Mutations in a nanobody modelled against a Paracoccus yeei DUF2934 protein

The nanobody covered a largely helical surface of the DUF2934 domain-containing protein from Paracoccus yeei, where acidic side chains lay among nonpolar and aromatic ones. All structures and binding changes described here were computed, and none was measured.

Target sequence: MAAVPALAEVETPIAALYGEWEKATRAVELAMAEGKFDDDEFDVIVGAQTDIEDQISRMKPMNLRDLAMKLYARASAGKCDLPPSQYCPGLWDEARELISA

Starting nanobody: QVQLQESGGGLVQSGGSLRLSCAASRNDVIFRYMGWYRQAPGNQRELVASILSNGQINYVDSVKGRFTISRDIAENTVYLQMNSLNPEDTAVYYCKGLLHVDGVDRAYWGKGTQVTVSS

Modelled complex:
Amino acid sequence: MAAVPALAEVETPIAALYGEWEKATRAVELAMAEGKFDDDEFDVIVGAQTDIEDQISRMKPMNLRDLAMKLYARASAGKCDLPPSQYCPGLWDEARELISA
Amino acid sequence: QVQLQESGGGLVQSGGSLRLSCAASRNDVIFRYMGWYRQAPGNQRELVASILSNGQINYVDSVKGRFTISRDIAENTVYLQMNSLNPEDTAVYYCKGLLHVDGVDRAYWGKGTQVTVSS
Repeated sequence: MAAVPALAEVETPIAALYGEWEKATRAVELAMAEGKFDDDEFDVIVGAQTDIEDQISRMKPMNLRDLAMKLYARASAGKCDLPPSQYCPGLWDEARELISA
Repeated sequence: QVQLQESGGGLVQSGGSLRLSCAASRNDVIFRYMGWYRQAPGNQRELVASILSNGQINYVDSVKGRFTISRDIAENTVYLQMNSLNPEDTAVYYCKGLLHVDGVDRAYWGKGTQVTVSS
């Protein structure tokens, strides 16, 4: 039996945006640590992160990993807390559909 | 229209504590973040603490370990617990919420609440 090469992961649109979300999250953390910006600068930096979260929230997860990323981006700072339904409408229906697939 | 209303300011001795509250007039909107800013006389307004819609919390270094921001999602209210206060914390504290509607970010500010820390 020939060695099975590692399967190439097909990066879903949610996974790609999640990577950008991680970078934007770091940018917010750096801005707060530096503390040298006006009100508008912080709004822009936060807006960039939150825009990505909003995009992910409107997307259907293709697999369970996508669902986890969607959930984590929207609620990760709460650790163990689930997002309220108004933050992620339809999330539980999406989860049930993936379970049934 | 959204309005923010602060409460909980006052006069306190150095080393004391205060808890600020900021309630939004609507509980059916989700802010990108809510936060606390402060402005001492003669200074520019500065960010103190923020809580993003995903629950991410950030503080400026000068308040870390002393101040705690938290929220009640159902009541669309944020709090700032301020411990170990010193006279340098004396300022008007403003609540801010950033809302994204129809492709436009709009900042909403409370009227401010005075915090005075005596030595």

Residues were numbered sequentially along each chain, without an antibody numbering scheme. Each step mutated the parent sequence, meaning the best nanobody so far, and was compared with it.

The first step was S53K/H100R. S53 in CDR2 only grazed target T50, E53, R74 and Y87, and H100 in CDR3 had no steady partner. Computed binding went up, and both mutations entered the parent sequence. K53 formed a salt bridge with target D54, and R100 with target D51. Long, positive side chains probably suited this acidic stretch, although their contributions were not separated.

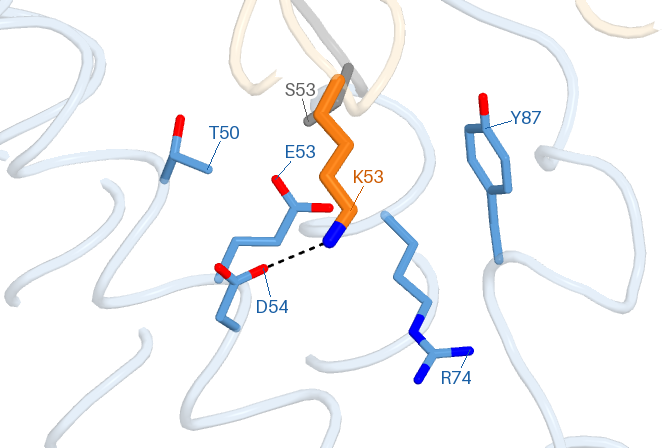
S53K is shown with target T50, E53, D54, R74 and Y87, with the old side chain gray, the new one orange and the target's residues blue. Dashes in these pictures mark polar contacts in a single prediction; only those that persist from model to model count as bonds in the text.

Step 2, Q56R/L98I, changed a CDR2 glutamine hydrogen-bonded to target Q49 and a CDR3 leucine resting against target D43. Predicted binding was much weaker, and the pair was discarded. The variant could not be placed reliably on the target, so no contacts were available to explain the loss.

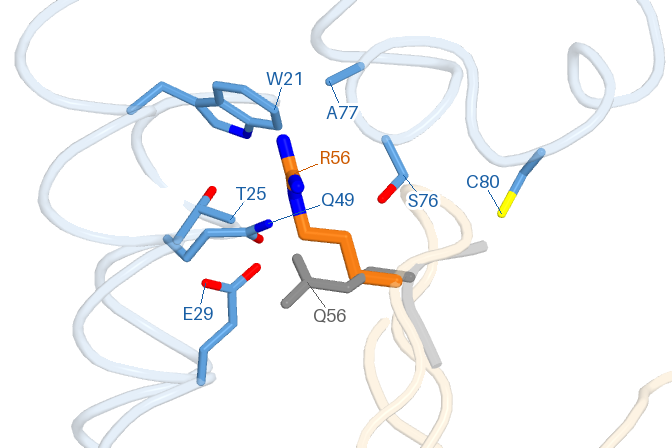
Q56R is overlaid on the earlier design's pose, near target E29, Q49 and S76.

Next came N54W/Q56H in CDR2. N54 lay against target E53, R74 and S76 and hydrogen-bonded to the A73 backbone, while Q56 bonded to target Q49. The variant ranked lower and was dropped. W54 spread across target E53, D54, S57, R74 and Y87, with a hydrogen bond to D54, and H56 shifted its hydrogen bond to target S76. The broader contact perhaps failed to compensate for the lost bonds to A73 and Q49.

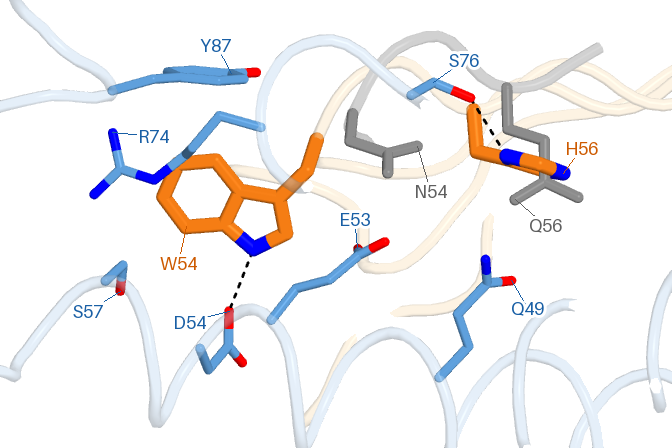
N54W/Q56H is shown with target Q49, E53, D54, R74, S76 and Y87.

In step 4, L52G/Y59R replaced two CDR2 residues, a leucine in contact with target V46 and a tyrosine that just brushed target M32. Computed binding went down sharply, leaving the parent sequence unchanged. No dependable complex emerged. Glycine may have left V46 uncovered, but the arginine could also have contributed.

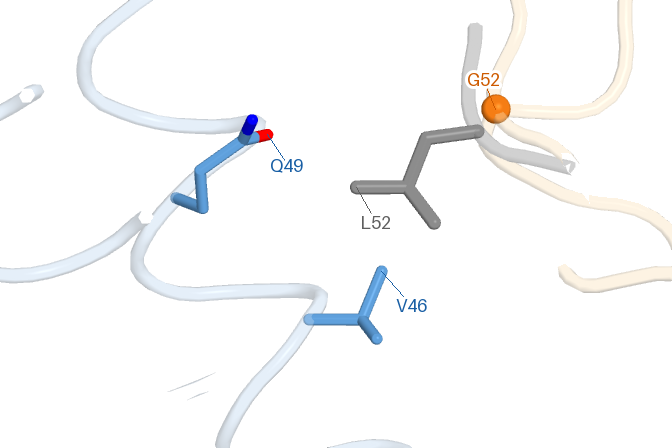
L52G is overlaid on the earlier design's pose, beside target V46 and Q49.

Step 5, N54D/Y59F, altered the asparagine beside target E53, A73, R74 and S76, along with the tyrosine at the edge of target M32. Predicted binding was weaker, and neither was kept. F59 remained peripheral, whereas the new aspartate placed a negative charge close to target E53. Repulsion was a plausible cause, and both replacements of N54 had given up its bond to the A73 backbone.

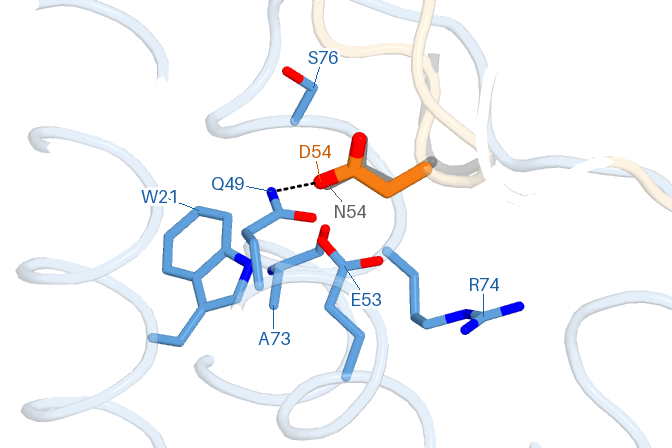
N54D is shown among target Q49, E53, A73, R74 and S76.

Y59M/L98F followed, at the tyrosine skimming target M32 and the leucine against target D43. This variant ranked far lower and was set aside. Both new residues kept the same partners. Elsewhere, nanobody R32 gained a salt bridge with target D54 and framework I73 lost contact with target Y87, changes that did not readily explain so large a decline.

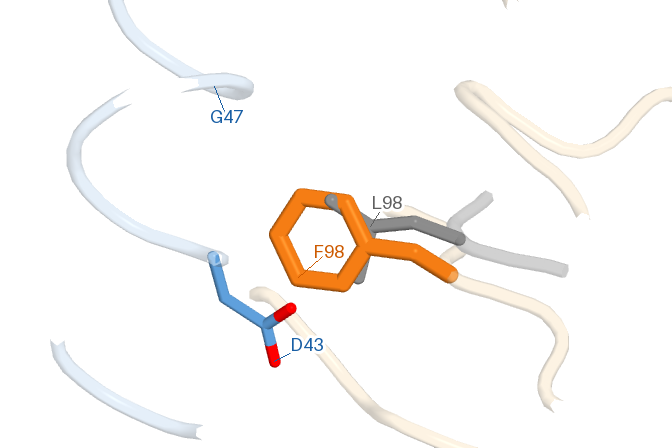
L98F is shown beside target D43 and G47.

Step 7 made the single mutation A107V, at a CDR3 alanine that hardly reached target D43. Computed binding went down, so alanine stayed. Valine was equally marginal to the interface, and the contacts offered no explanation.

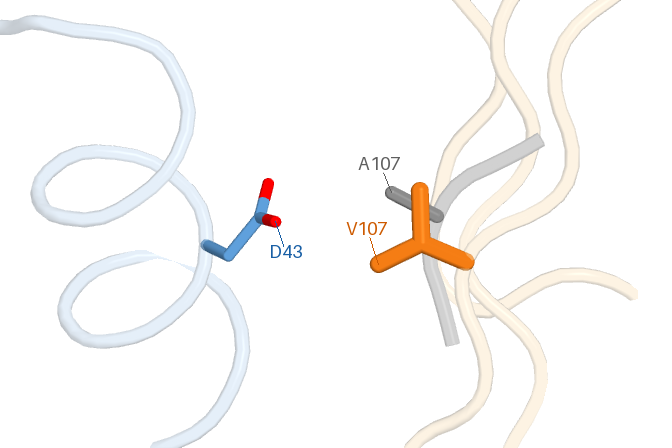
A107V is shown near target D43.

Step 8, R32K/Y33I, involved CDR1. R32 formed a salt bridge with target D51, hydrogen-bonded to the G47 backbone and touched T50. Y33 lay over target F42, D43 and V46 and hydrogen-bonded to D43. The pair ranked much lower and was rejected. Its placement was uncertain. Lysine retains the charge but has fewer hydrogen-bond donors than arginine, and isoleucine lacks both ring and hydroxyl, so either could have loosened these contacts.

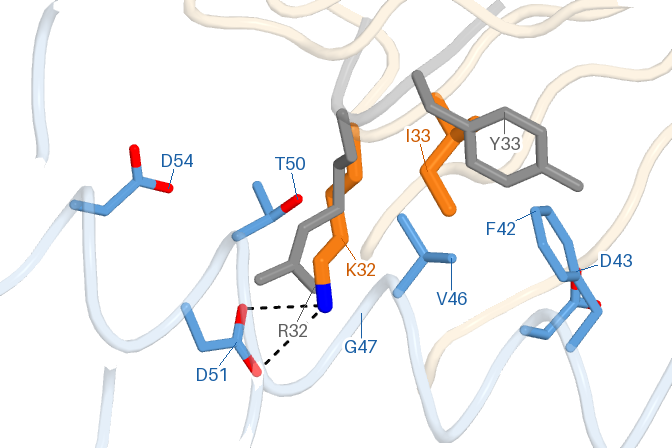
R32K/Y33I is shown with target F42, D43, V46, G47, T50 and D51.

R100K/A107L then changed the CDR3 arginine paired with target D51 and the alanine on the fringe of target D43. Predicted binding was far weaker, and the parent sequence stood. K100 preserved the salt bridge and L107 stayed peripheral, but nanobody N54 lost contact with target R74, and framework W109 with target D39. These distant losses suggested a shift in how the nanobody sat.

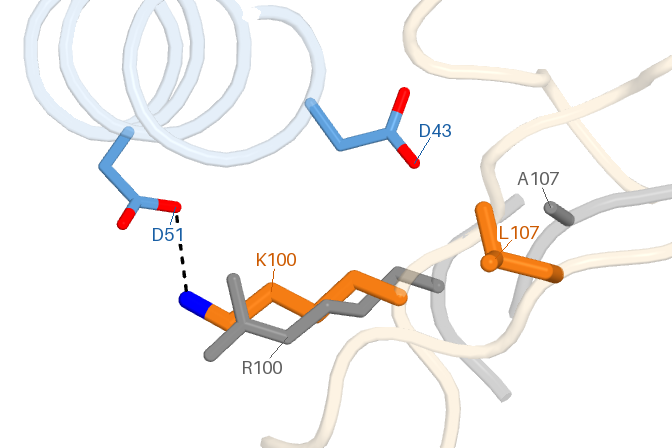
R100K/A107L is shown with target D43 and D51.

Step 10 combined L98I/R100K, at the residues meeting target D43 and D51, respectively. Computed binding went down steeply, and both were left behind. Those contacts persisted and nanobody R32 reached target D54, but nanobody S50 parted from target F42, and I73 from target P84. Even conservative exchanges apparently disturbed the fit, though neither was tested alone.

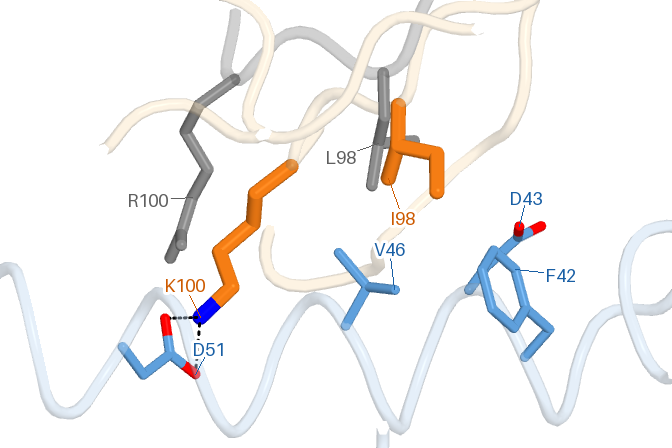
L98I/R100K is shown with target F42, D43, V46 and D51.

In step 11, G55P/Y59F replaced a CDR2 glycine lightly touching target S76 and C80 and the tyrosine near target M32. The variant ranked far lower and was not retained. No trustworthy binding arrangement was found. Proline restricts the backbone and may have distorted the loop, but Y59F had also appeared in an earlier decline.

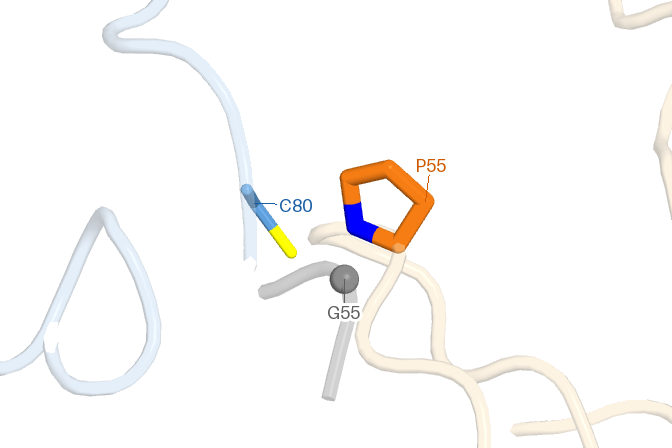
G55P is shown near target C80.

Step 12, R32V/Y33D, returned to the CDR1 arginine engaging target G47, T50 and D51 and the tyrosine covering target F42, D43 and V46. Predicted binding was much weaker, and the original residues remained. The complex was too uncertain to interpret. Valine cannot form a salt bridge, and aspartate would plausibly be repelled by target D43.

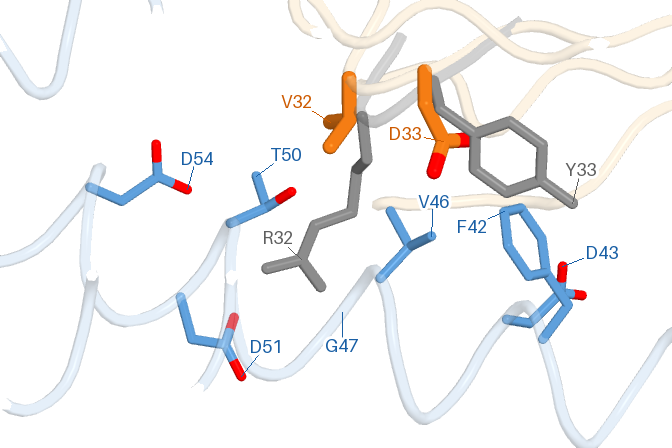
R32V/Y33D is overlaid on the earlier design's pose, with target F42, D43, V46, G47 and D51.

Step 13 was K53R/N58L in CDR2, where K53 paired with target D54 and N58 leaned on target M32. Predicted binding was stronger, and this variant became the parent sequence. R53 bridged both target E53 and D54 and lay against Y87, L58 kept the M32 contact, and nanobody R32 added a salt bridge with target D54. Arginine's broad charged group probably suited the adjacent acids, and leucine the nonpolar methionine, but the gain could not be apportioned.

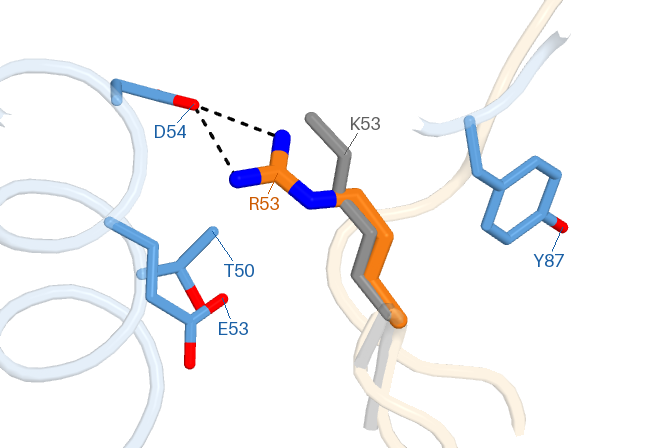
K53R is shown with target T50, E53, D54 and Y87.

I30K next replaced a CDR1 isoleucine resting on target Y87. It ranked lower and was not adopted. Lysine still touched Y87 and added a hydrogen bond to the target Q86 backbone. With no salt bridge to offset the cost of shedding water, the charge may have suited this spot less well than isoleucine.

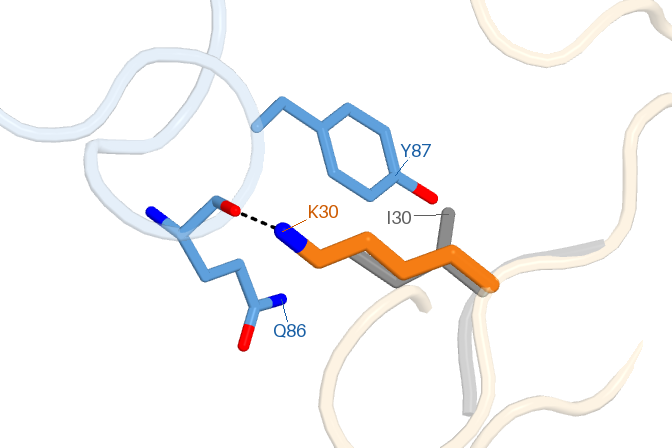
I30K is shown beside target Q86 and Y87.

Step 15 tested Y33V, at the tyrosine that contacted target F42 and V46 and hydrogen-bonded to D43. Computed binding went down, so tyrosine was kept. Valine reached only V46. This single mutation suggested that the ring and hydroxyl were useful, consistent with the declines involving Y33I and Y33D.

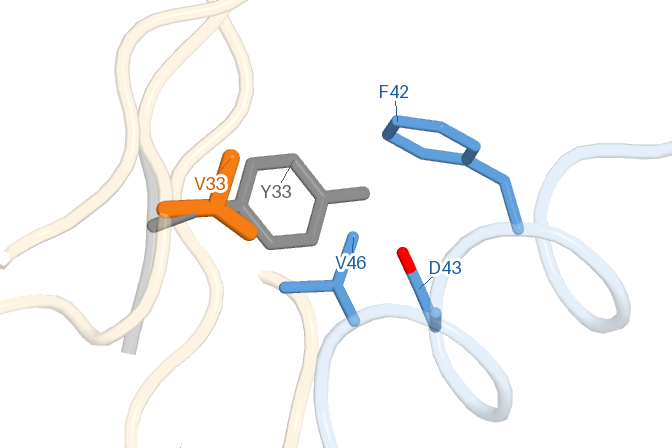
Y33V is shown with target F42, D43 and V46.

Step 16, G55F, changed the CDR2 glycine that now only brushed target C80. The variant ranked higher and was carried forward. F55 nestled against target C80, P83, P84 and Y87. Nanobody I30 also gained contact with target Q86, and L58 with target F42, while N54 no longer lay closely against target S76. The ring probably filled a nonpolar patch that glycine left open, using a reach that proline lacked.

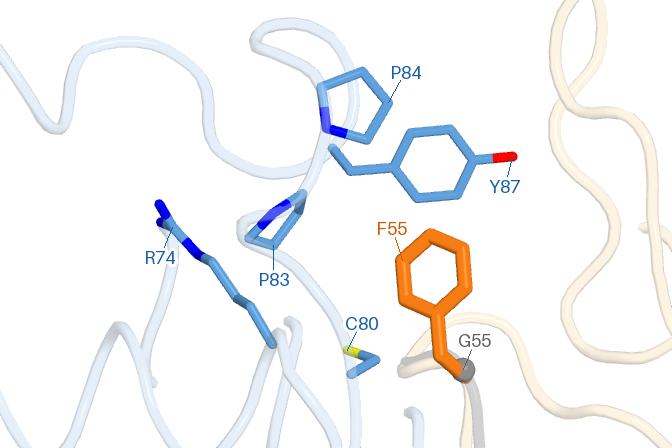
G55F is shown with target R74, C80, P83, P84 and Y87.

The best design overall carried S53R/G55F/N58L/H100R. It ranked far higher than the starting nanobody, and its interface was predicted with confidence.

Final nanobody: QVQLQESGGGLVQSGGSLRLSCAASRNDVIFRYMGWYRQAPGNQRELVASILRNFQILYVDSVKGRFTISRDIAENTVYLQMNSLNPEDTAVYYCKGLLRVDGVDRAYWGKGTQVTVSS

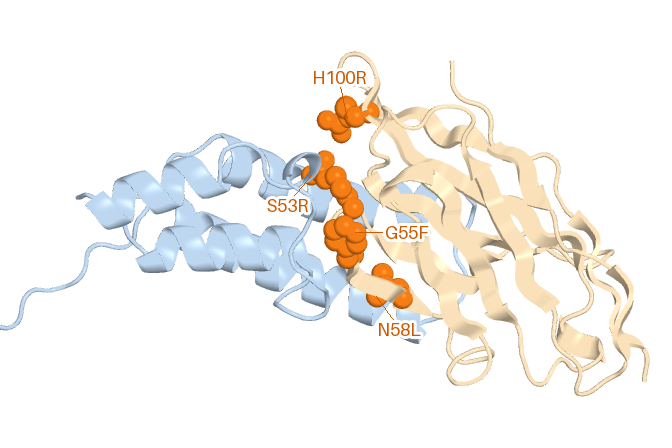
The whole final complex is shown with the target pale blue, the nanobody pale orange and the side chains that differ from the start as orange spheres.

Overall, the predictions favored positive charge facing the target's acids, with nanobody R32, R53 and R100 meeting target D51, E53 and D54. Nanobody R45 and K96, never mutated, similarly paired with target D39 and D43. Nonpolar areas were best matched by Y33, L52 and L58 over target M32, F42 and V46, and by I30 and F55 around target Y87 and the nearby prolines. Between them, neutral amides at nanobody positions 54 and 56 supplied hydrogen bonds to target E53 and Q49.

The predictions disfavored aspartate facing the target's acids, lysine at position 30, smaller residues at 33 and valine at 107. Variants replacing R32, L52, N54, Q56, Y59, L98 or R100, or placing proline at 55, also ranked lower, although these mutations were only tested in pairs.